# Reading an antibody interface with Alba

The target is the archaeal DNA/RNA-binding protein Alba.

Target sequence: MEEENQPEKNQGNKEKNSEKDNVIFVGIKPFMNYVTGVVMQFQNKGQKEVIVSARGKFTSKAIDVVEVARRTFLKEENIKISNIDISSEQFENKEGKRIFVSTIEITLVKE

Starting antibody Fv, numbered sequentially along each chain: VH: QVQLVQSGAEVKKPGSSVKVSCKASGGTSDEYEFHWVRQAPGQGLEWIGRIWVPNGEINYNQKFKGRATITADKSTSTAYMELSSLRSEDTAVYYCARFDYMNEGVSIYWGQGTLVTVSS VL: QIQLTQSPSSLSASVGDRVTITCSASSSIVLLYWYQQKPGKAPKAWIYYATKLQSGVPSRFSGSGSGTDYTLTISSLQPEDFATYYCQQGQGPPYTFGGGTKVEIK

A model of the two together, with the target as the first chain:
Amino acid sequence: MEEENQPEKNQGNKEKNSEKDNVIFVGIKPFMNYVTGVVMQFQNKGQKEVIVSARGKFTSKAIDVVEVARRTFLKEENIKISNIDISSEQFENKEGKRIFVSTIEITLVKE
Amino acid sequence: QVQLVQSGAEVKKPGSSVKVSCKASGGTSDEYEFHWVRQAPGQGLEWIGRIWVPNGEINYNQKFKGRATITADKSTSTAYMELSSLRSEDTAVYYCARFDYMNEGVSIYWGQGTLVTVSS
Amino acid sequence: QIQLTQSPSSLSASVGDRVTITCSASSSIVLLYWYQQKPGKAPKAWIYYATKLQSGVPSRFSGSGSGTDYTLTISSLQPEDFATYYCQQGQGPPYTFGGGTKVEIK
């Protein structure tokens, strides 16, 4: 379990998963924190694949993060979107009710 | 077009505290932060700390941790920095700076500065 | 903590000269800002994200670089460009400044 994680955001895992330290979880922090995270995964960590993930109100922010990183900071690196996975998750809110929240995972690859 | 107006100059005795305000007018971004920076006479810029307004996250330069307190009031678009246990080497101009993030850009605005003089 | 080293600390140049100042970071960064400060005045935002000019900045200014090495260039120095220029990294706290480069007209 050497491979890092994610992020500091949410949690709740019984294990770790994954898993990989190539996932950027987009949330409330400054927009450019997420953009620079994507850029450094490719440029500093040498990743060939980076996954940008978000839930609920942050799903549009995740799209923006991907596009700004590609257009502004990674233009010369030919980054392609290889997959977009849209789904739902259930969780329990503060009132004890089960609710669904939308999710997105955008997979970026360096060709 | 954001304008930042800081509170007026202050003369303080060693051991006291000072609280500087920074009021923003005109900003429309939902994602913004305030930084506090000081400049002692004849010296460069020294970062004190910042507050990310959307979630209230604050970071301090370790040099000032324990003496500096940064807050913001979102309803009045005003940031505050309080520095306690003042010493003569805290004499400086204190600036606020606001970073407004929109799309792929950022607009950075500086206040006019607040001179704080610490002398016995 | 990321340290930024600006070079030179001061320079003198004539109107019309090409001026280059550098900012070197102790580790790799993505976000770098440049500010212009004239004596007795607050700093002004000048360049953001290493290469993008703030509104109102003359086109004779440009920024370049990535990773650890960044430059601000003035293609043809004008009298109003006499100032001190500071870089600042936006990568992570503490959000440090370089020591400044004072540009003087010969």
């Amino acid at each position: 379990m050497e491979e890092e994680n994610q992020p500091e955001k949410n949690q709740g895992n019984k294990e770790k998963n994954s898993e990989k330290d190539n996932v950027i979880f987009v949330g409330i922090k400054p927009f450019m924190n997420y953009v620079t995270g994507v850029v450094m995964q490719f440029q500093n960590k040498g990743q060939k694949e980076v996954i940008v993930s978000a839930r609920g109100k942050f799903t549009s922010k995740a799209i923006d993060v991907v596009e700004v990183a590609r257009r502004t900071f990674l233009k010369e690196e030919n980054i392609k979107i290889s997959n977009i996975d849209i789904s739902s998750e259930q969780f329990e809110n503060k009132e004890g009710k089960r609710i669904f929240v939308s999710t997105i995972e955008i997979t970026l690859v360096k060709e | 077009q954001v304008q930042l107006v800081q509170s007026g100059a202050e003369v303080k005795k060693p051991g006291s505290s000072v609280k500087v305000s920074c009021k923003a007018s005109g900003g429309t971004s939902d994602e913004y932060e305030f930084h506090w920076v000081r400049q002692a006479p004849g010296q460069g810029l020294e970062w004190i700390g910042r507050i990310w307004v959307p979630n209230g996250e604050i970071n301090y330069n370790q040099k000032f941790k324990g003496r500096a307190t940064i807050t913001a009031d979102k309803s009045t678009s005003t940031a505050y920095m309080e520095l306690s246990s003042l010493r003569s080497e805290d004499t400086a101009v204190y600036y606020c700076a606001r970073f407004d993030y929109m799309n792929e850009g950022v607009s950075i605005y500086w206040g006019q500065g607040t001179l704080v003089t610490v002398s016995s | 903590q990321i340290q930024l080293t600006q070079s030179p600390s001061s320079l003198s140049a004539s109107v019309g000269d090409r001026v280059t100042i550098t900012c070197s970071a102790s580790s790799s960064i993505v976000l770098l800002y440049w500010y212009q400060q004239k004596p007795g005045k607050a700093p002004k935002a000048w360049i953001y994200y290493a290469t993008k000019l703030q509104s109102g900045v003359p086109s004779r200014f440009s920024g370049s670089g990535s990773g650890t090495d960044y430059t601000l260039t003035i293609s043809s120095l004008q009298p109003e460009d006499f100032a001190t220029y500071y870089c600042q990294q936006g990568q992570g706290p503490p959000y440090t400044f370089g020591g400044g480069t004072k540009v003087e007209i010969k």

All structures and binding effects here are computed rather than measured.

## 1. Heavy-chain R50I/N55V

Is heavy-chain R50I/N55V, in CDR-H2, predicted to improve on the starting design?

Result: No, it is a large step backward. R50 only grazes target P30, while N55 rests against target I28. The variant cannot be placed confidently on Alba, and neither mutation can be blamed alone.

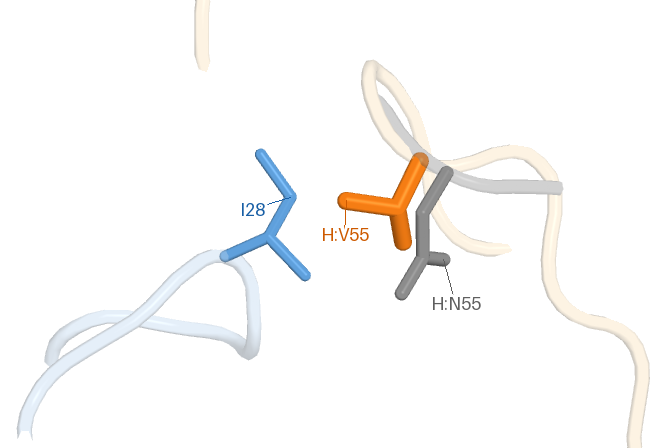
Heavy-chain N55V laid onto the earlier pose near target I28, with the old side chain gray, the new one orange and the target blue. The close-ups each come from a single predicted structure, whose polar contacts are dashed; the text goes by what most predictions agree on, which may be fewer bonds.

## 2. Heavy-chain E31G/light-chain L31W

Does heavy-chain E31G/light-chain L31W help or hurt predicted binding?

Result: It hurts badly. In CDR-H1, E31 forms a salt bridge with target K61 and a hydrogen bond to the backbone of target F31. In CDR-L1, L31 lies against target M32 and T36. Glycine removes a charge and tryptophan may crowd the helix, but without a reliable pose either explanation is tentative.

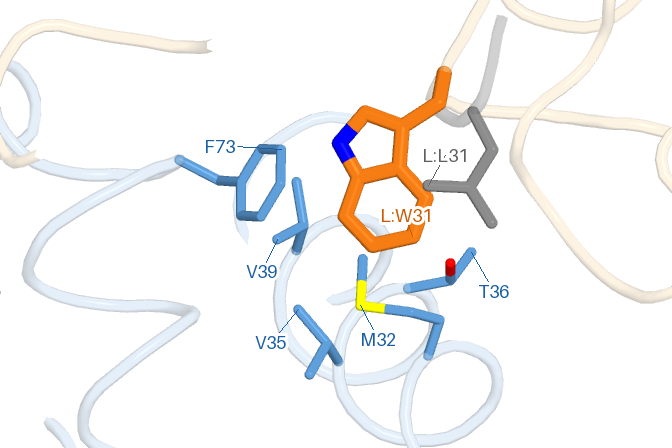
Light-chain L31W with target M32, V35, T36, V39 and F73.

## 3. Heavy-chain R50I/light-chain K52Q

Is heavy-chain R50I/light-chain K52Q expected to favor or disfavor binding?

Result: It does neither. R50 brushes target P30, and K52, in CDR-L2, brushes target T72. Neither replacement keeps a steady contact, suggesting that these glancing touches contribute little.

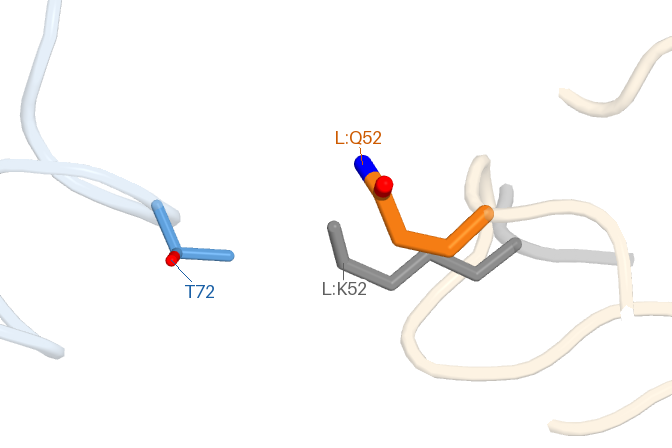
Light-chain K52Q beside target T72.

## 4. Heavy-chain W52N

Does heavy-chain W52N represent an improvement in predicted binding?

Result: No, it is about the same. This CDR-H2 tryptophan hydrogen-bonds to the backbone of target I28 and covers target K29 and P30. Asparagine scarcely reaches P30, and heavy-chain N55 also loses its contact with I28. The contacts do not explain why these losses cost so little.

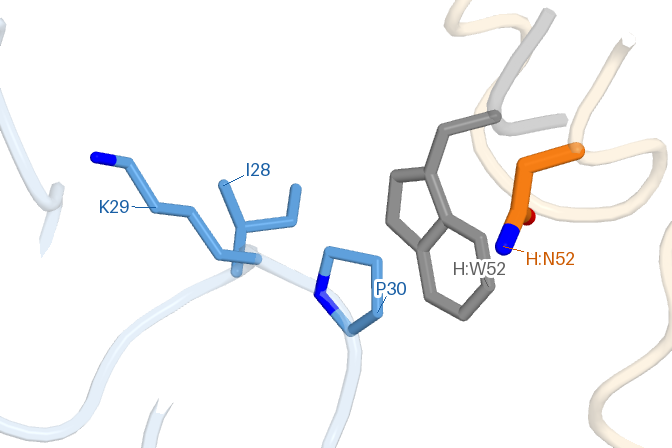
Heavy-chain W52N with target I28, K29 and P30.

## 5. Light-chain Y49E

Would you expect light-chain Y49E to beat the best design so far?

Result: No, the prediction is a step backward. In CDR-L2, Y49 lays its ring against target M32 and F73. A charged carboxylate probably suits these nonpolar neighbors poorly, though the variant's pose is uncertain.

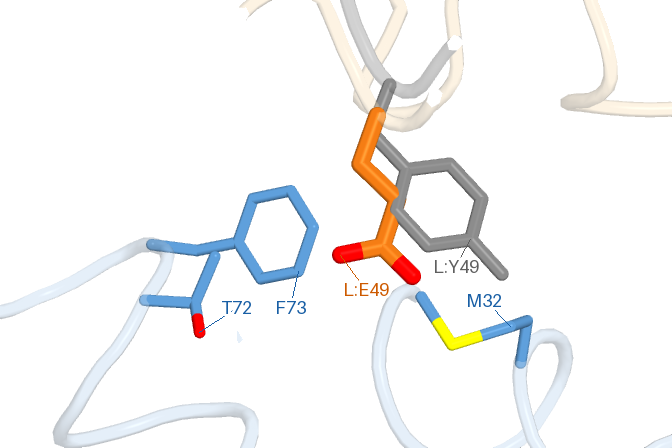
Light-chain Y49E with target M32, T72 and F73.

## 6. Light-chain S28L

Does light-chain S28L hurt or help modelled binding?

Result: Neither. This CDR-L1 serine just reaches target M40 and N44. The larger leucine settles against N44, but a nonpolar contact with this polar residue apparently adds little.

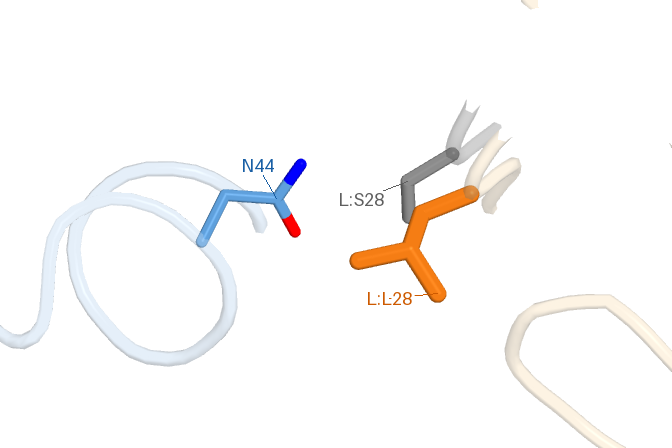
Light-chain S28L beside target N44.

## 7. Heavy-chain P54G

Does heavy-chain P54G favor or disfavor computed binding?

Result: It does neither. The CDR-H2 proline sits against target I28, which glycine hardly touches. With the rest of the loop unchanged, the smaller, more flexible residue seems tolerable.

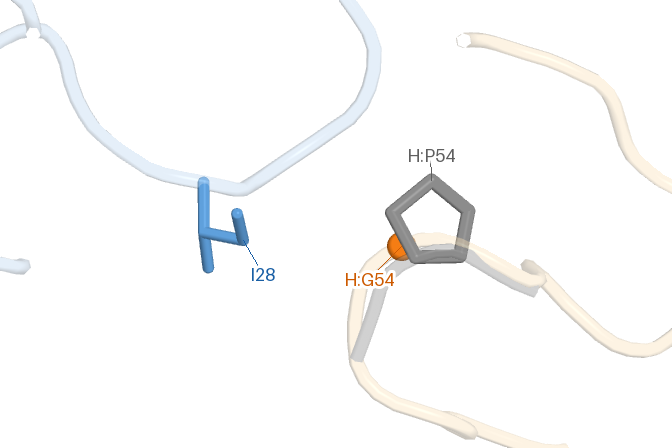
Heavy-chain P54G beside target I28.

## 8. Heavy-chain N55I

Is heavy-chain N55I an improvement in modelled binding?

Result: No, it is neither better nor worse. Asparagine and isoleucine both lean on target I28, so this contact appears not to require the polar amide.

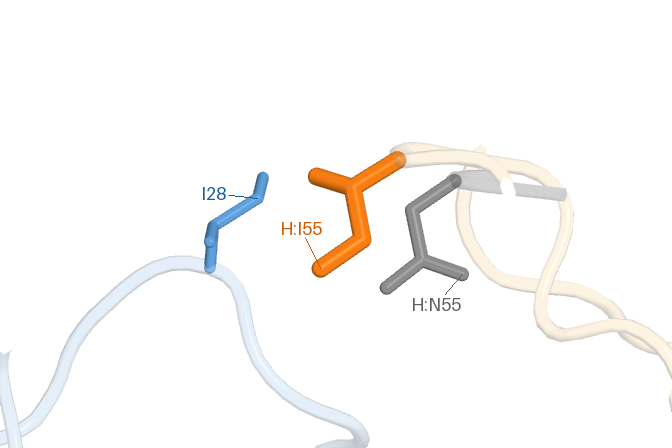
Heavy-chain N55I beside target I28.

## 9. Light-chain S28Q

Is light-chain S28Q predicted to improve on the best design so far?

Result: No, the two are roughly equal. Glutamine turns serine's faint contact with target N44 into a hydrogen bond, and light-chain Y49 gains contact with target T72. The new bond may merely replace one to water.

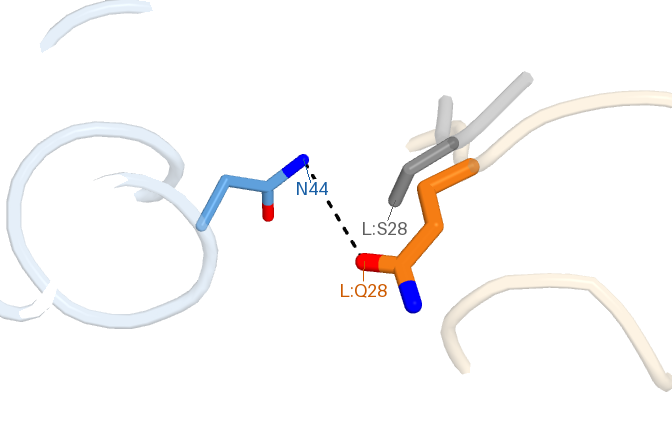
Light-chain S28Q beside target N44.

## 10. Light-chain S28T/Y49R

Should we expect light-chain S28T/Y49R to help or hurt binding?

Result: It hurts predicted binding, and no dependable pose emerges. S28 has little contact to lose and tolerates other mutations, whereas Y49 meets target M32 and F73. Placing a charge on that nonpolar patch is again the likelier cause, although this pair does not isolate it.

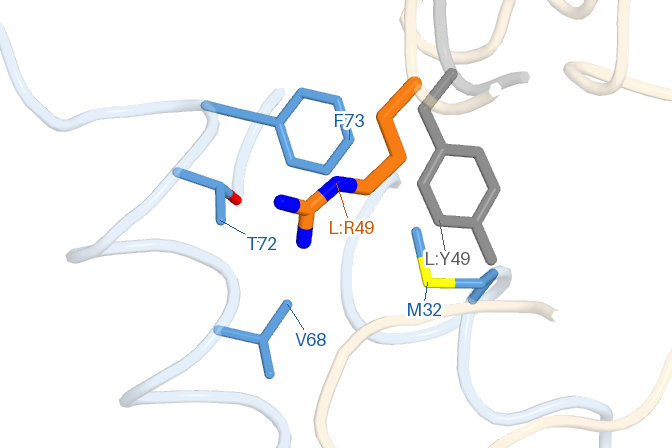
Light-chain Y49R with target M32, V68, T72 and F73.

## 11. Light-chain V30I

Does light-chain V30I favor or disfavor predicted binding?

Result: It favors binding, and this design replaces the start as the best so far. In CDR-L1, valine touches target T36, V39 and F73. Isoleucine, one carbon larger, keeps these contacts and reaches target M40, plausibly fitting this largely nonpolar helical surface more fully.

Elsewhere, heavy-chain W52 and Y101 gain contact with target F31, and light-chain Y49 with target T72, while heavy-chain E104 loses its salt bridge to target R71. The benefit may therefore be spread across the interface.

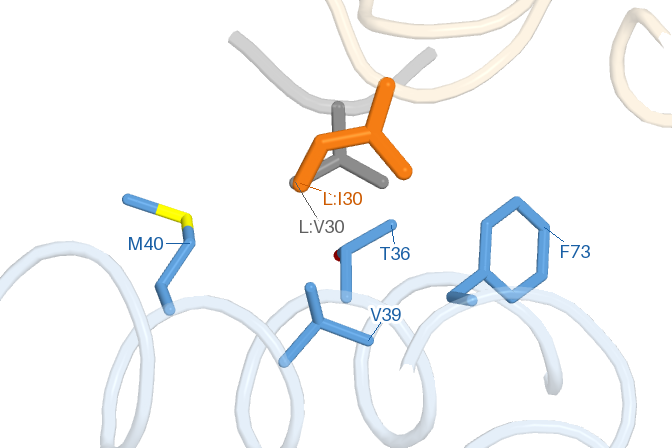
Light-chain V30I with target T36, V39, M40 and F73.

## 12. Light-chain L31I/K52F

Does adding light-chain L31I/K52F improve computed binding?

Result: Yes, and both mutations are carried forward. L31 contacts target M32, T36 and F73 at this stage, and isoleucine retains only M32. K52 rests on target T72 but lies near the like-charged target K75. Phenylalanine keeps the T72 contact without the charge. Relief of repulsion is a reasonable inference, but neither mutation is tested alone.

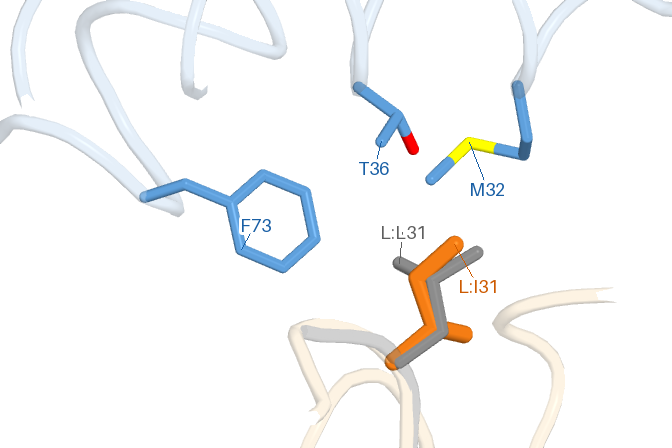
Light-chain L31I with target M32, T36 and F73.

## 13. Heavy-chain E31D

Is heavy-chain E31D predicted to outdo the best design so far?

Result: Yes, it is an improvement and is kept. Both acids lie against target K61 and form a salt bridge with it. The shorter aspartate also nestles against target F31, and heavy-chain P54 regains contact with target I28. Keeping the charge on a shorter side chain may allow a closer fit.

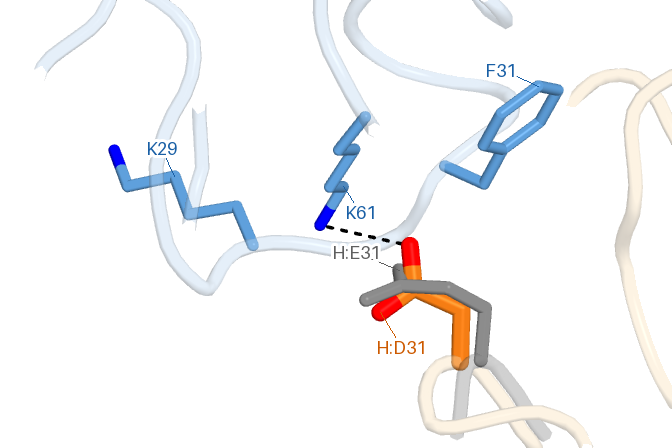
Heavy-chain E31D with target K29, F31 and K61.

## 14. Heavy-chain P54E

Does heavy-chain P54E help or hurt predicted binding?

Result: It hurts greatly. Proline's contact with target I28 disappears, glutamate finds no stable partner, and the pose shifts. Since glycine is tolerated here in the starting design, a charge beside nonpolar I28 may matter more than the missing ring.

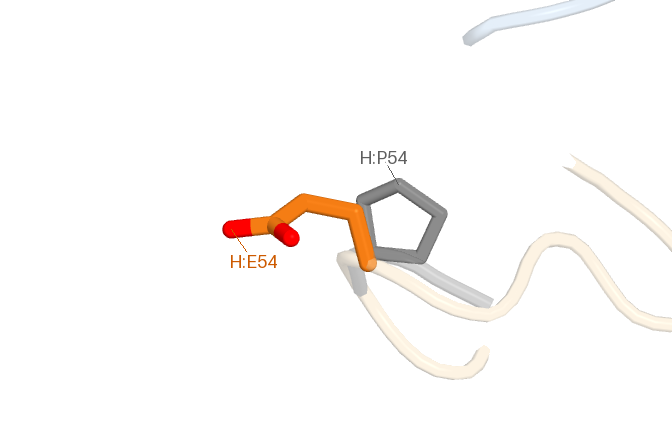
Heavy-chain P54E, with the old binder laid onto the new pose and no target residue close enough to draw.

## 15. Heavy-chain W52F/P54G

Is heavy-chain W52F/P54G expected to favor or disfavor binding?

Result: It strongly disfavors predicted binding and leaves the pose unresolved. W52 covers target K29, P30 and F31 and hydrogen-bonds to the backbone of target I28, the residue P54 touches. Phenylalanine has no side-chain hydrogen-bond donor, and glycine loosens the loop. Each position tolerates a single mutation in the starting design, so the cause could be the pairing, phenylalanine itself or the changed background.

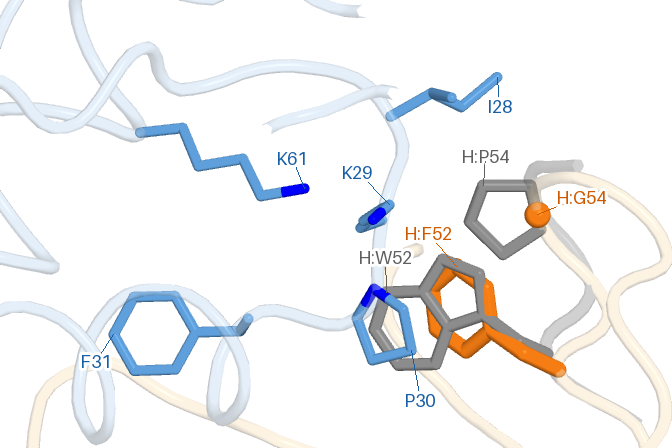
Heavy-chain W52F/P54G with target I28, K29, P30, F31 and K61.

## 16. Heavy-chain D31I

Does heavy-chain D31I represent an improvement in modelled binding?

Result: No, it is a large regression. Aspartate contacts target F31 and pairs with the positive charge of target K61. Isoleucine cannot form that salt bridge, a likely reason for the loss, though there is no trustworthy pose to inspect.

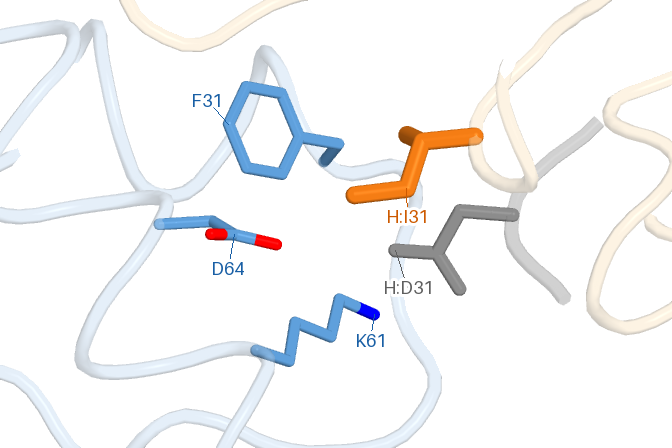
Heavy-chain D31I with target F31, K61 and D64.

## What Alba wants from a binder

The best design overall combines heavy-chain E31D with light-chain V30I/L31I/K52F. It is predicted to bind far better than the start, with a confidently modelled interface.

Final sequence: VH: QVQLVQSGAEVKKPGSSVKVSCKASGGTSDDYEFHWVRQAPGQGLEWIGRIWVPNGEINYNQKFKGRATITADKSTSTAYMELSSLRSEDTAVYYCARFDYMNEGVSIYWGQGTLVTVSS VL: QIQLTQSPSSLSASVGDRVTITCSASSSIIILYWYQQKPGKAPKAWIYYATFLQSGVPSRFSGSGSGTDYTLTISSLQPEDFATYYCQQGQGPPYTFGGGTKVEIK

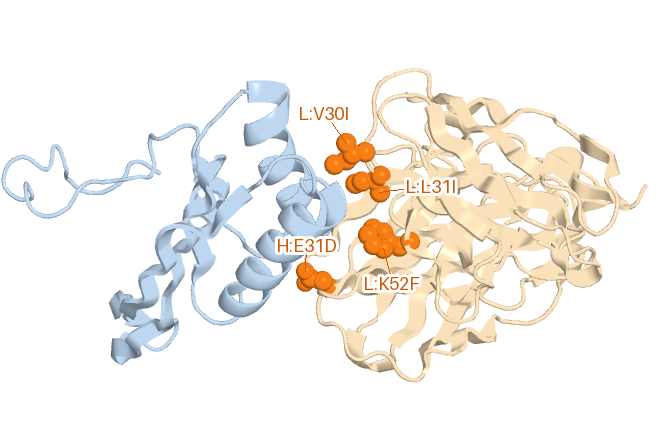
The final complex, with Alba pale blue, the antibody pale orange and side chains that differ from the start as orange spheres.

The predictions favor an acid at heavy-chain position 31, preferably aspartate, facing target K61. On Alba's helices they favor nonpolar and aromatic side chains: light-chain I30 against target V39 and F73, light-chain I31 against target M32, light-chain Y49 across target M32, T72 and F73, and light-chain F52 on target T72. Light-chain I31 and F52 are supported only as a pair.

Heavy-chain W52, P54 and N55 cover the target loop from I28 to P30, and each tolerates an uncharged replacement in the starting design. In CDR-H3, heavy-chain Y101 meets target F31 and M32, and heavy-chain N103 hydrogen-bonds to target R71, though neither is tested by mutation.

The predictions argue against removing the acid at heavy-chain 31, placing a charge at light-chain 49 or putting glutamate at heavy-chain 54. They also disfavor the heavy-chain pairs R50I/N55V and W52F/P54G, while extra contact from light-chain 28 brings no clear gain.